Engineer: The target is a Gcp-like domain-containing protein from the Parcubacteria group: MILCIDTTQKEKLEVRIYDSRREQSDMISVPFFCNESELLLKTIDDILKKNTLQKPQGIIVVKGATGRFSRIRLGVTITNALGFAWDVPVFGILQNEEIESAVHTISESAGFEAPVIPVYDKEPNVI

The starting nanobody, numbered sequentially along its chain: EVQLVESGGGLVQAGGSLRLSCVASGITISDDMIAWYRQPPGNERDWVATISGGETKYADSVKGRFTVSRDNAKNTLYLQMNSLEPEDTATYYCWDFDNSIWGQGTLVTVSS

This is the structural model for those sequences.
């Protein structure tokens, strides 16, 4: 089960679970409000408990999008902290990249290696 | 002002050793997730090692040769590089994940 974190949308955060067949098996979407870090951590805990998981096998995060750097940094920082602590691989995608390709790539890794670095002002859509 | 400053780079012969320093100012790095990266000439930055929570993790290419340590009293991160090879030639950077800040880099050249 691969956890996917998207904090880059204007009004909401989304956390998704992908199975071994690279198909989305669950999602939680919540509106942003105060204490965004606590909200993300609670949402991650909620989706893991809902799926009877102690931890994911890997974490994918949206590392770059048009929008606020603080939202990108929120998702990336929490992903790196959890990936490091759980010793699971982490992988960053841009907002318009296909998640299924990233699920395939991360499934080939065994543990935490390179952390994700956020991308701001270098979005593929900036020409 | 907030910055990271790398130092200790230079020219060294293959098989030699260097110790790099990354000194933080304007922030305290004692609890931060911090990494060393390197950029070989004409290439992208590659991850080298990360320290967080008293644990360290290394890229396979440097494991057993490089050691990261942190001196909280000096607000400094170190990279001890042993058994250097020509392919270790790069500009070395530190990155603080908590503050999202790069250092300016220090050049290491390993001659054959």
């Amino acid at each position: 089960m691969i956890l996917c974190i998207d904090t880059t949308q204007k009004e909401k955060l989304e956390v998704r679970i992908y199975d071994s067949r690279r198909e989305q098996s669950d999602m939680i979407s919540v509106p942003f409000f105060c204490n965004e870090s606590e909200l993300l951590l609670k949402t991650i805990d909620d989706i893991l408990k809902k799926n009877t998981l102690q931890k994911p096998q890997g974490i994918i995060v949206v590392k770059g999008a048009t929008g606020r750097f603080s939202r990108i940094r929120l998702g990336v920082t929490i992903t790196n902290a959890l990936g490091f602590a759980w010793d699971v691989p982490v992988f960053g995608i841009l907002q318009n990249e296909e998640i299924e390709s990233a699920v395939h790539t991360i499934s080939e890794s065994a543990g935490f290696e390179a952390p994700v670095i956020p991308v701001y002002d270098k979005e593929p859509n900036v020409i | 002002e907030v910055q990271l400053v790398e130092s200790g780079g230079g020219l060294v012969q293959a098989g030699g050793s260097l110790r790099l320093s990354c000194v933080a100012s304007g922030i305290t790095i004692s609890d931060d997730m911090i990494a060393w990266y390197r950029q070989p000439p004409g290439n992208e930055r590659d991850w080298v090692a990360t320290i967080s929570g008293g644990e360290t993790k290394y890229a396979d290419s440097v494991k057993g040769r490089f050691t990261v340590s942190r001196d909280n009293a000096k607000n400094t991160l170190y990279l001890q590089m042993n058994s250097l090879e020509p392919e270790d030639t790069a500009t070395y950077y530190c990155w603080d994940f908590d503050n999202s800040i790069w250092g300016q880099g220090t050049l290491v050249t390993v001659s054959s």

Analyst: All structures and outcomes here are a structural model's predictions, unverified by measurement.

Engineer: Judge the F97W candidate, in the nanobody's CDR3: does predicted binding drop?

Analyst: Yes, it drops. Phe97 rests against the target's loop residues Pro115 and Ile117. With tryptophan the model finds no reliable pose, perhaps because the larger ring lacks room. The starting design remains the running best.

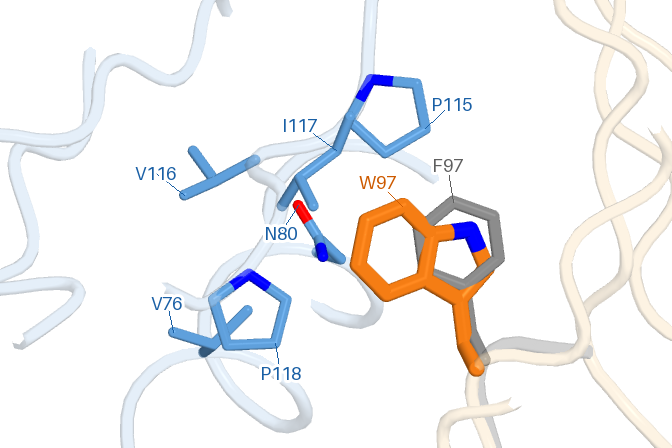
F97W beside target Pro115 and Ile117, with the old side chain gray, the new one orange and target residues blue. Throughout, dashed lines are the polar contacts of just the one model drawn; the text counts only contacts that most of the models share.

Engineer: What does T50Q, in CDR2, do to binding?

Analyst: It is predicted to weaken it. Thr50 lies against Phe84 on a target helix, and glutamine leaves the docking uncertain. A longer side chain may fit poorly there.

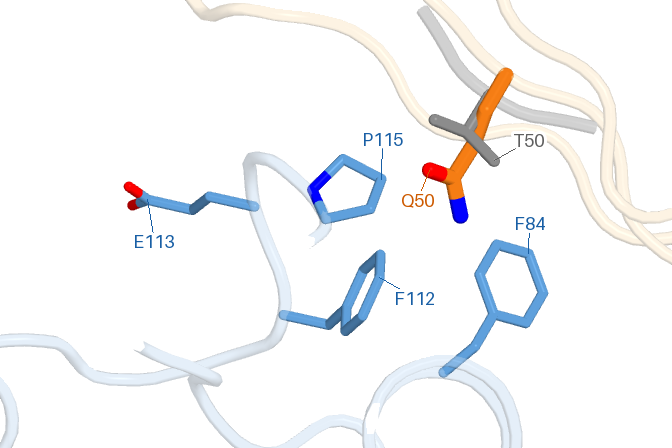
T50Q laid onto the earlier design's pose, near target Phe84 and Phe112.

Engineer: Is predicted binding diminished with S52A, also in CDR2?

Analyst: No, it is undiminished. Alanine touches target Phe84 as serine does, so the hydroxyl seems dispensable. Elsewhere, binder Trp95 meets target Pro118 and binder Ser100 hydrogen-bonds to target Tyr120, without net benefit. Ser52 stays.

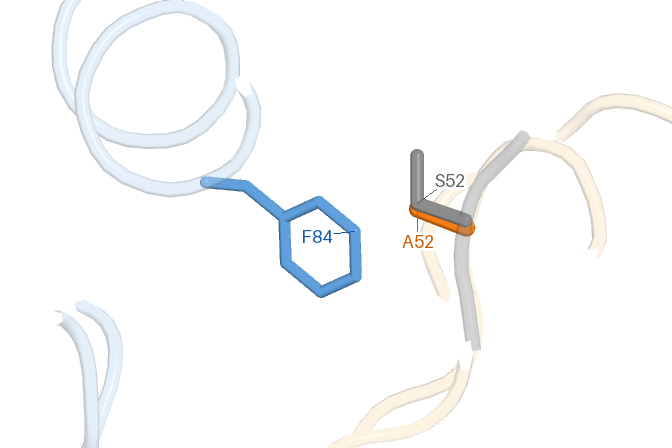
S52A next to target Phe84.

Engineer: Judge S30R, in CDR1: does modelled binding fall?

Analyst: No, it holds steady. Neither serine nor arginine makes lasting contact with the target, so the added charge has no apparent partner. The mutation is not kept.

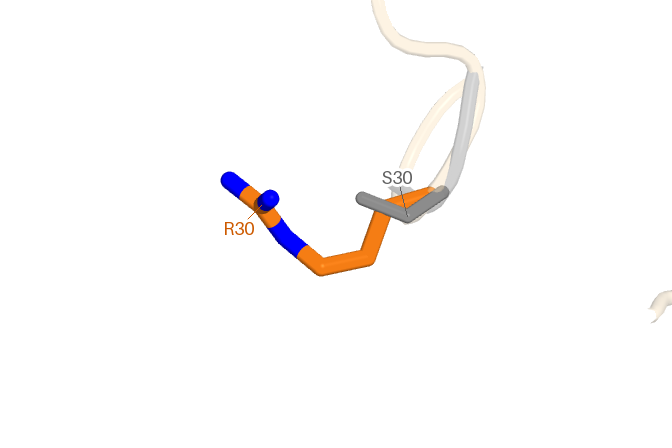
S30R, with no target residue close enough to draw.

Engineer: What does S52D do?

Analyst: It weakens predicted binding, and the nanobody can no longer be placed with confidence. Holding a negative charge against the aromatic ring of target Phe84, where neutral serine sits, is probably costly.

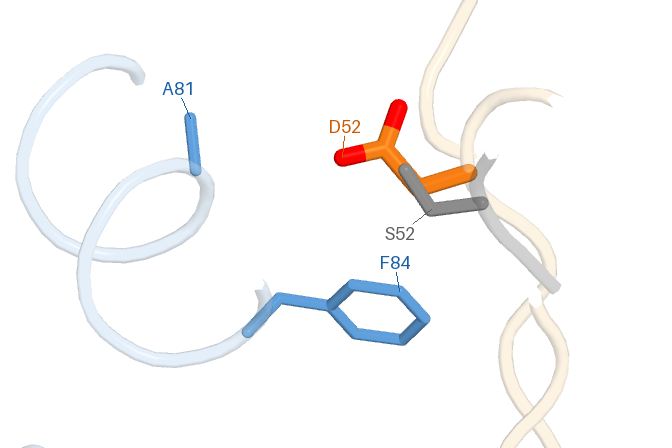
S52D near target Ala81 and Phe84.

Engineer: Is binding diminished with K57R, in CDR2?

Analyst: Yes, the prediction is weaker. Lys57 lies along the target's Phe84 and Phe112 and forms a salt bridge with its Asp87. Arginine keeps the charge but yields no dependable pose, suggesting that lysine's slimmer shape matters too.

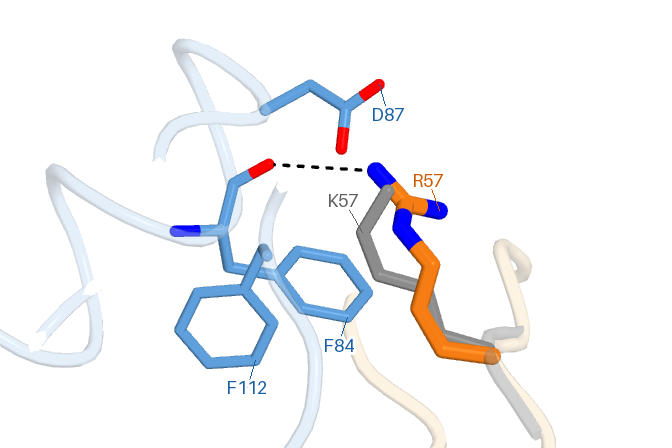
K57R among target Phe84, Asp87 and Phe112.

Engineer: Judge M33L, in CDR1: does predicted binding drop?

Analyst: Yes, it drops. Met33 nestles against target Asn80 and Phe84, whereas the leucine candidate has no clear binding position. Both are hydrophobic, so methionine's flexible, unbranched chain may be what suits this helix surface.

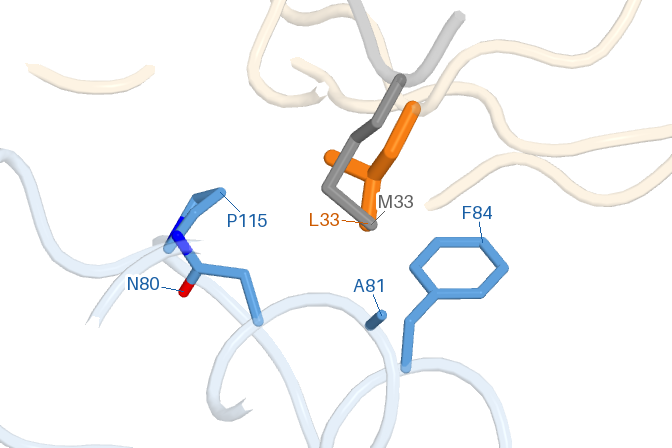
M33L near target Asn80 and Phe84.

Engineer: What does S52G do to binding?

Analyst: It is expected to weaken it, and the pose becomes uncertain. Glycine removes the side-chain carbon that serine and alanine can both offer target Phe84, and it may also loosen CDR2.

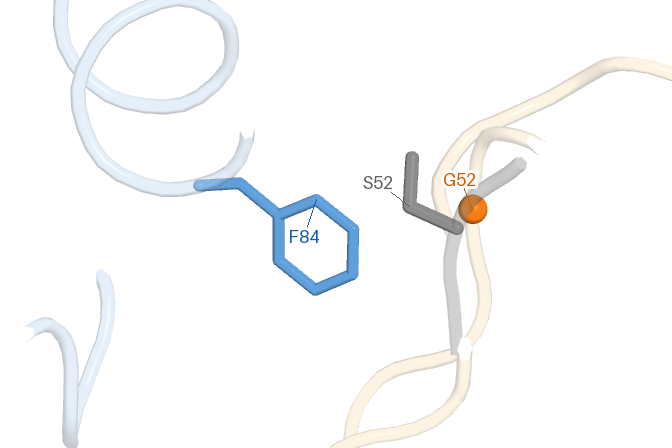
S52G beside target Phe84.

Engineer: Is modelled binding diminished with E55P, in the same loop?

Analyst: Yes, diminished. Glu55 also leans on target Phe84, and proline gives no trustworthy complex. Its ring restricts the backbone and removes an amide hydrogen, which could distort the loop.

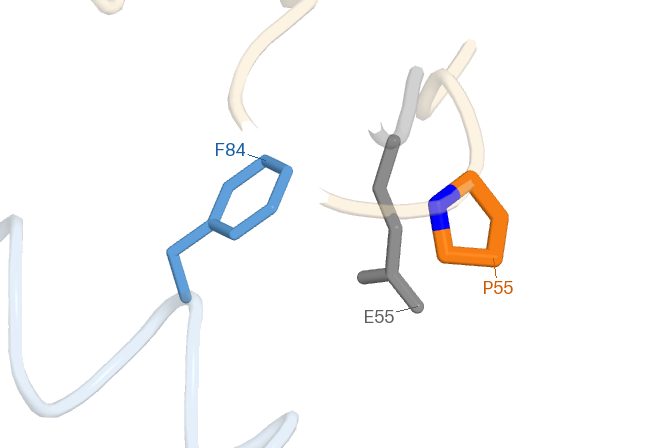
E55P beside target Phe84.

Engineer: Judge S52R: does predicted binding fall?

Analyst: No, it holds steady. Arginine keeps the contact with target Phe84, reaches Ala81 and hydrogen-bonds to that residue's backbone. Unlike aspartate, it can probably carry its charge past the ring. The extra contacts bring no clear gain, so the starting design is still the running best.

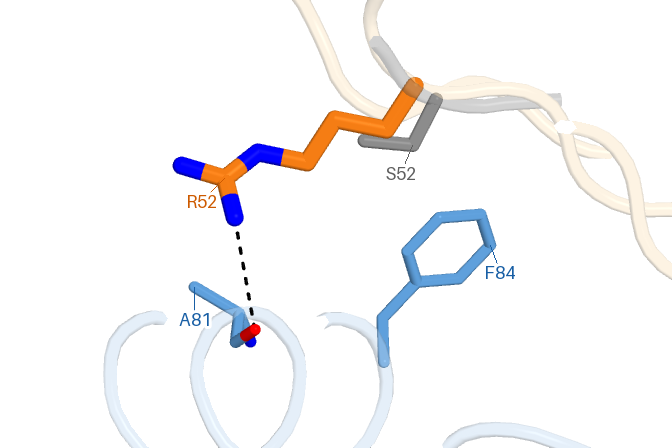
S52R near target Ala81 and Phe84.

Engineer: What does S100F, in CDR3, do?

Analyst: It strengthens predicted binding. Serine only grazes target Phe69 and Arg73, while phenylalanine settles against Arg73, Pro118 and Tyr120. The ring likely covers surface that serine leaves open, and aromatic rings pair well with arginine and proline. This becomes the running best.

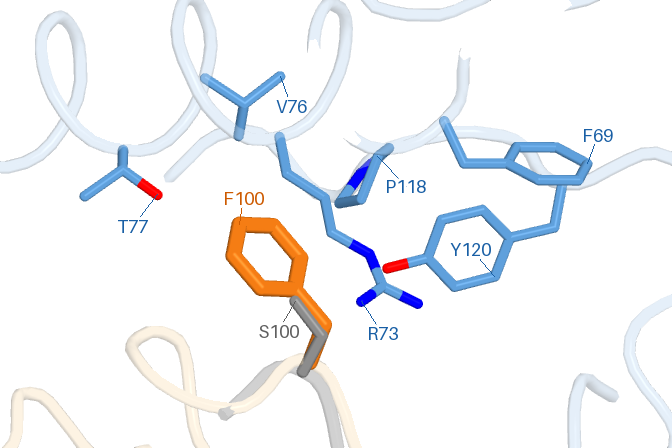
S100F among target Phe69, Arg73, Pro118 and Tyr120.

Engineer: Is predicted binding diminished when F97L is added?

Analyst: No, it is enhanced. Leucine keeps phenylalanine's contact with target Pro115 and trades Ile117 for Asn80. Given the tryptophan result, a smaller hydrophobic side chain seems to fit better between the target's helix and loop. The running best now carries S100F and F97L.

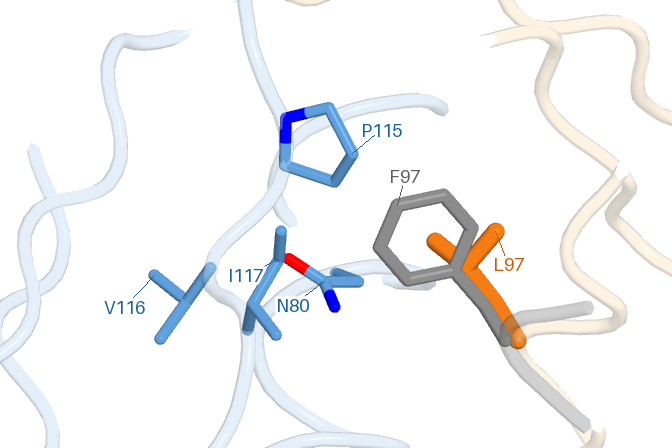
F97L near target Asn80, Pro115 and Ile117.

Engineer: Judge T50I on that background: does modelled binding drop?

Analyst: Yes, it drops, although isoleucine keeps the contact with target Phe84 and adds Phe112. The contacts don't explain the loss. Since glutamine also fares worse, threonine's small size or its hydroxyl may matter, and it stays.

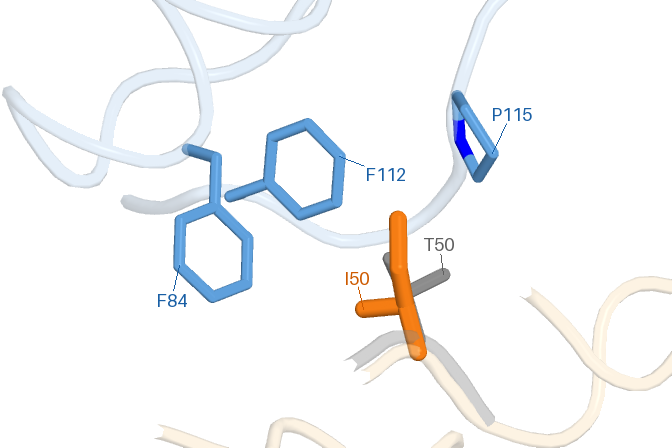
T50I near target Phe84 and Phe112.

Engineer: What does W95L, in CDR3, do to binding?

Analyst: It strengthens it greatly in the prediction. In the running best, Trp95 touches target Pro118; leucine sits against Ile117 instead. Binder Asn99 gains a hydrogen bond to target Arg73, while binder Leu97 loses touch with target Asn80. Shedding bulk may let CDR3 settle more favorably. W95L joins the running best.

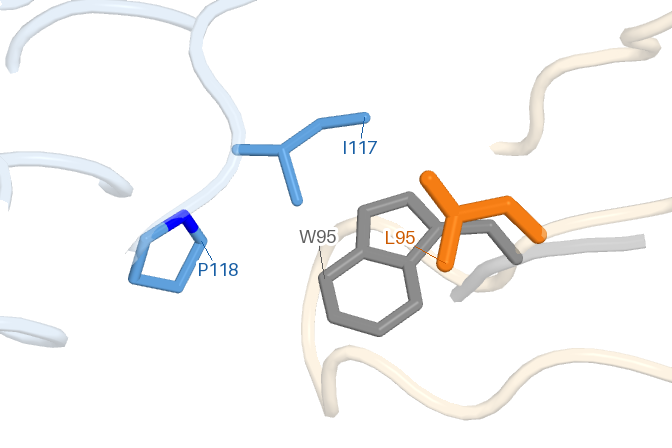
W95L beside target Ile117 and Pro118.

Engineer: Is predicted binding diminished with L97Y?

Analyst: Yes, sharply. Tyrosine keeps leucine's contact with target Pro115 and adds Ile117, but the hydrogen bond from binder Asn99 to target Arg73 disappears. An aromatic ring here may push CDR3 out of position, which fits leucine also beating phenylalanine. Leu97 stays.

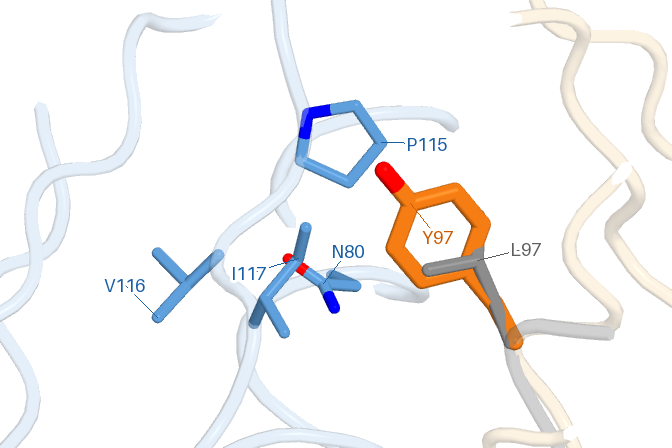
L97Y near target Pro115 and Ile117.

Engineer: Judge T56V, in CDR2: does modelled binding fall?

Analyst: No, it holds steady. Threonine and valine are similar in shape, and both only brush target Phe84, so swapping a hydroxyl for a methyl seems to matter little. The running best is unchanged.

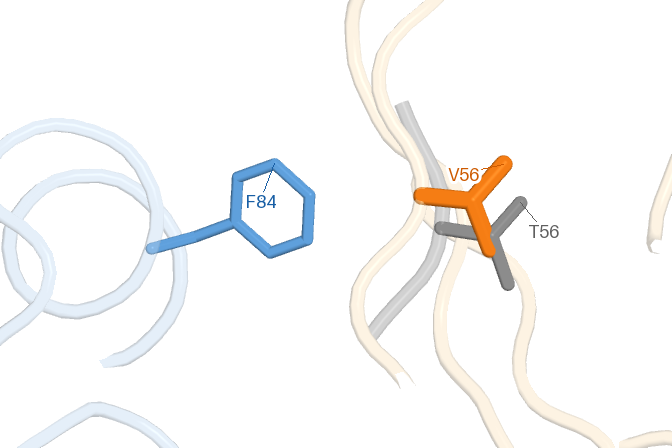
T56V near target Phe84.

Engineer: What does I101V, in CDR3, do?

Analyst: Nothing notable; predicted binding stays about level. The shorter valine loses isoleucine's contact with target Asn125. Binder Phe100 gains target Thr77, while the hydrogen bonds to target Arg73 from binder Asn99 and the Asp98 backbone vanish. The contacts don't show why these losses cost so little. Ile101 stays.

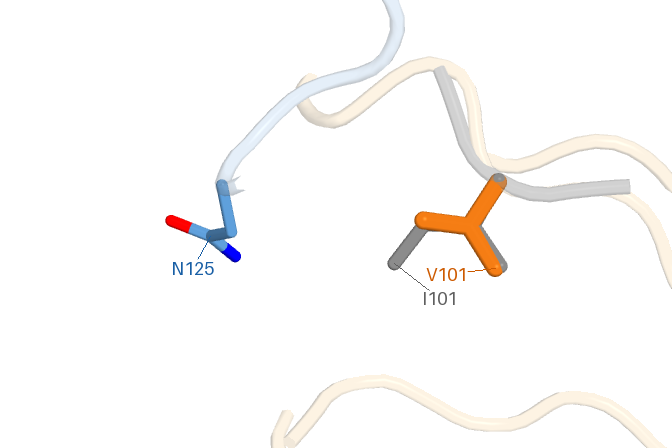
I101V beside target Asn125.

Engineer: Which design is best overall?

Analyst: The one carrying S100F, F97L and W95L, which has a confidently modelled interface and is predicted to bind far better than the start: EVQLVESGGGLVQAGGSLRLSCVASGITISDDMIAWYRQPPGNERDWVATISGGETKYADSVKGRFTVSRDNAKNTLYLQMNSLEPEDTATYYCLDLDNFIWGQGTLVTVSS

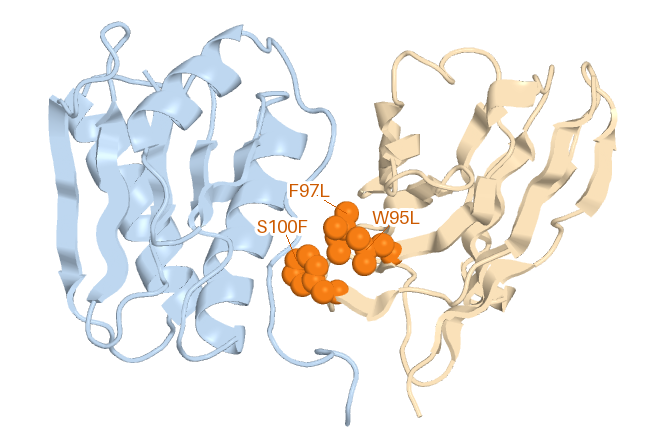
The whole final complex, with the target pale blue, the binder pale orange and the side chains that differ from the start as orange spheres.

Engineer: What does this target want from a binder?

Analyst: Around target Phe84, the predictions favor the original residues: flexible Met33, small Thr50, Glu55, and Lys57 paired with target Asp87. Even the conservative M33L and K57R fare worse, as do glutamine or isoleucine at 50 and proline at 55. Binder position 52 accepts serine, alanine or arginine, but disfavors aspartate and glycine.

Along the target loop from Glu113 to Ile117, the framework's Tyr37, Trp47 and Trp102 supply aromatic contacts, though no candidate tests them. Beside them, the predictions favor compact hydrophobic leucines at binder positions 95 and 97, against target Ile117 and Pro115. Avoid tryptophan at 95 and aromatic rings at 97.

A ring is favored at binder position 100, where phenylalanine meets target Arg73, Val76 and Pro118 in the final design. Binder Asn99 and the Asp98 backbone also hydrogen-bond to that arginine, though these bonds may not be essential. Throughout, the predictions favor side chains that fit their site, and extra contacts alone do not guarantee a gain.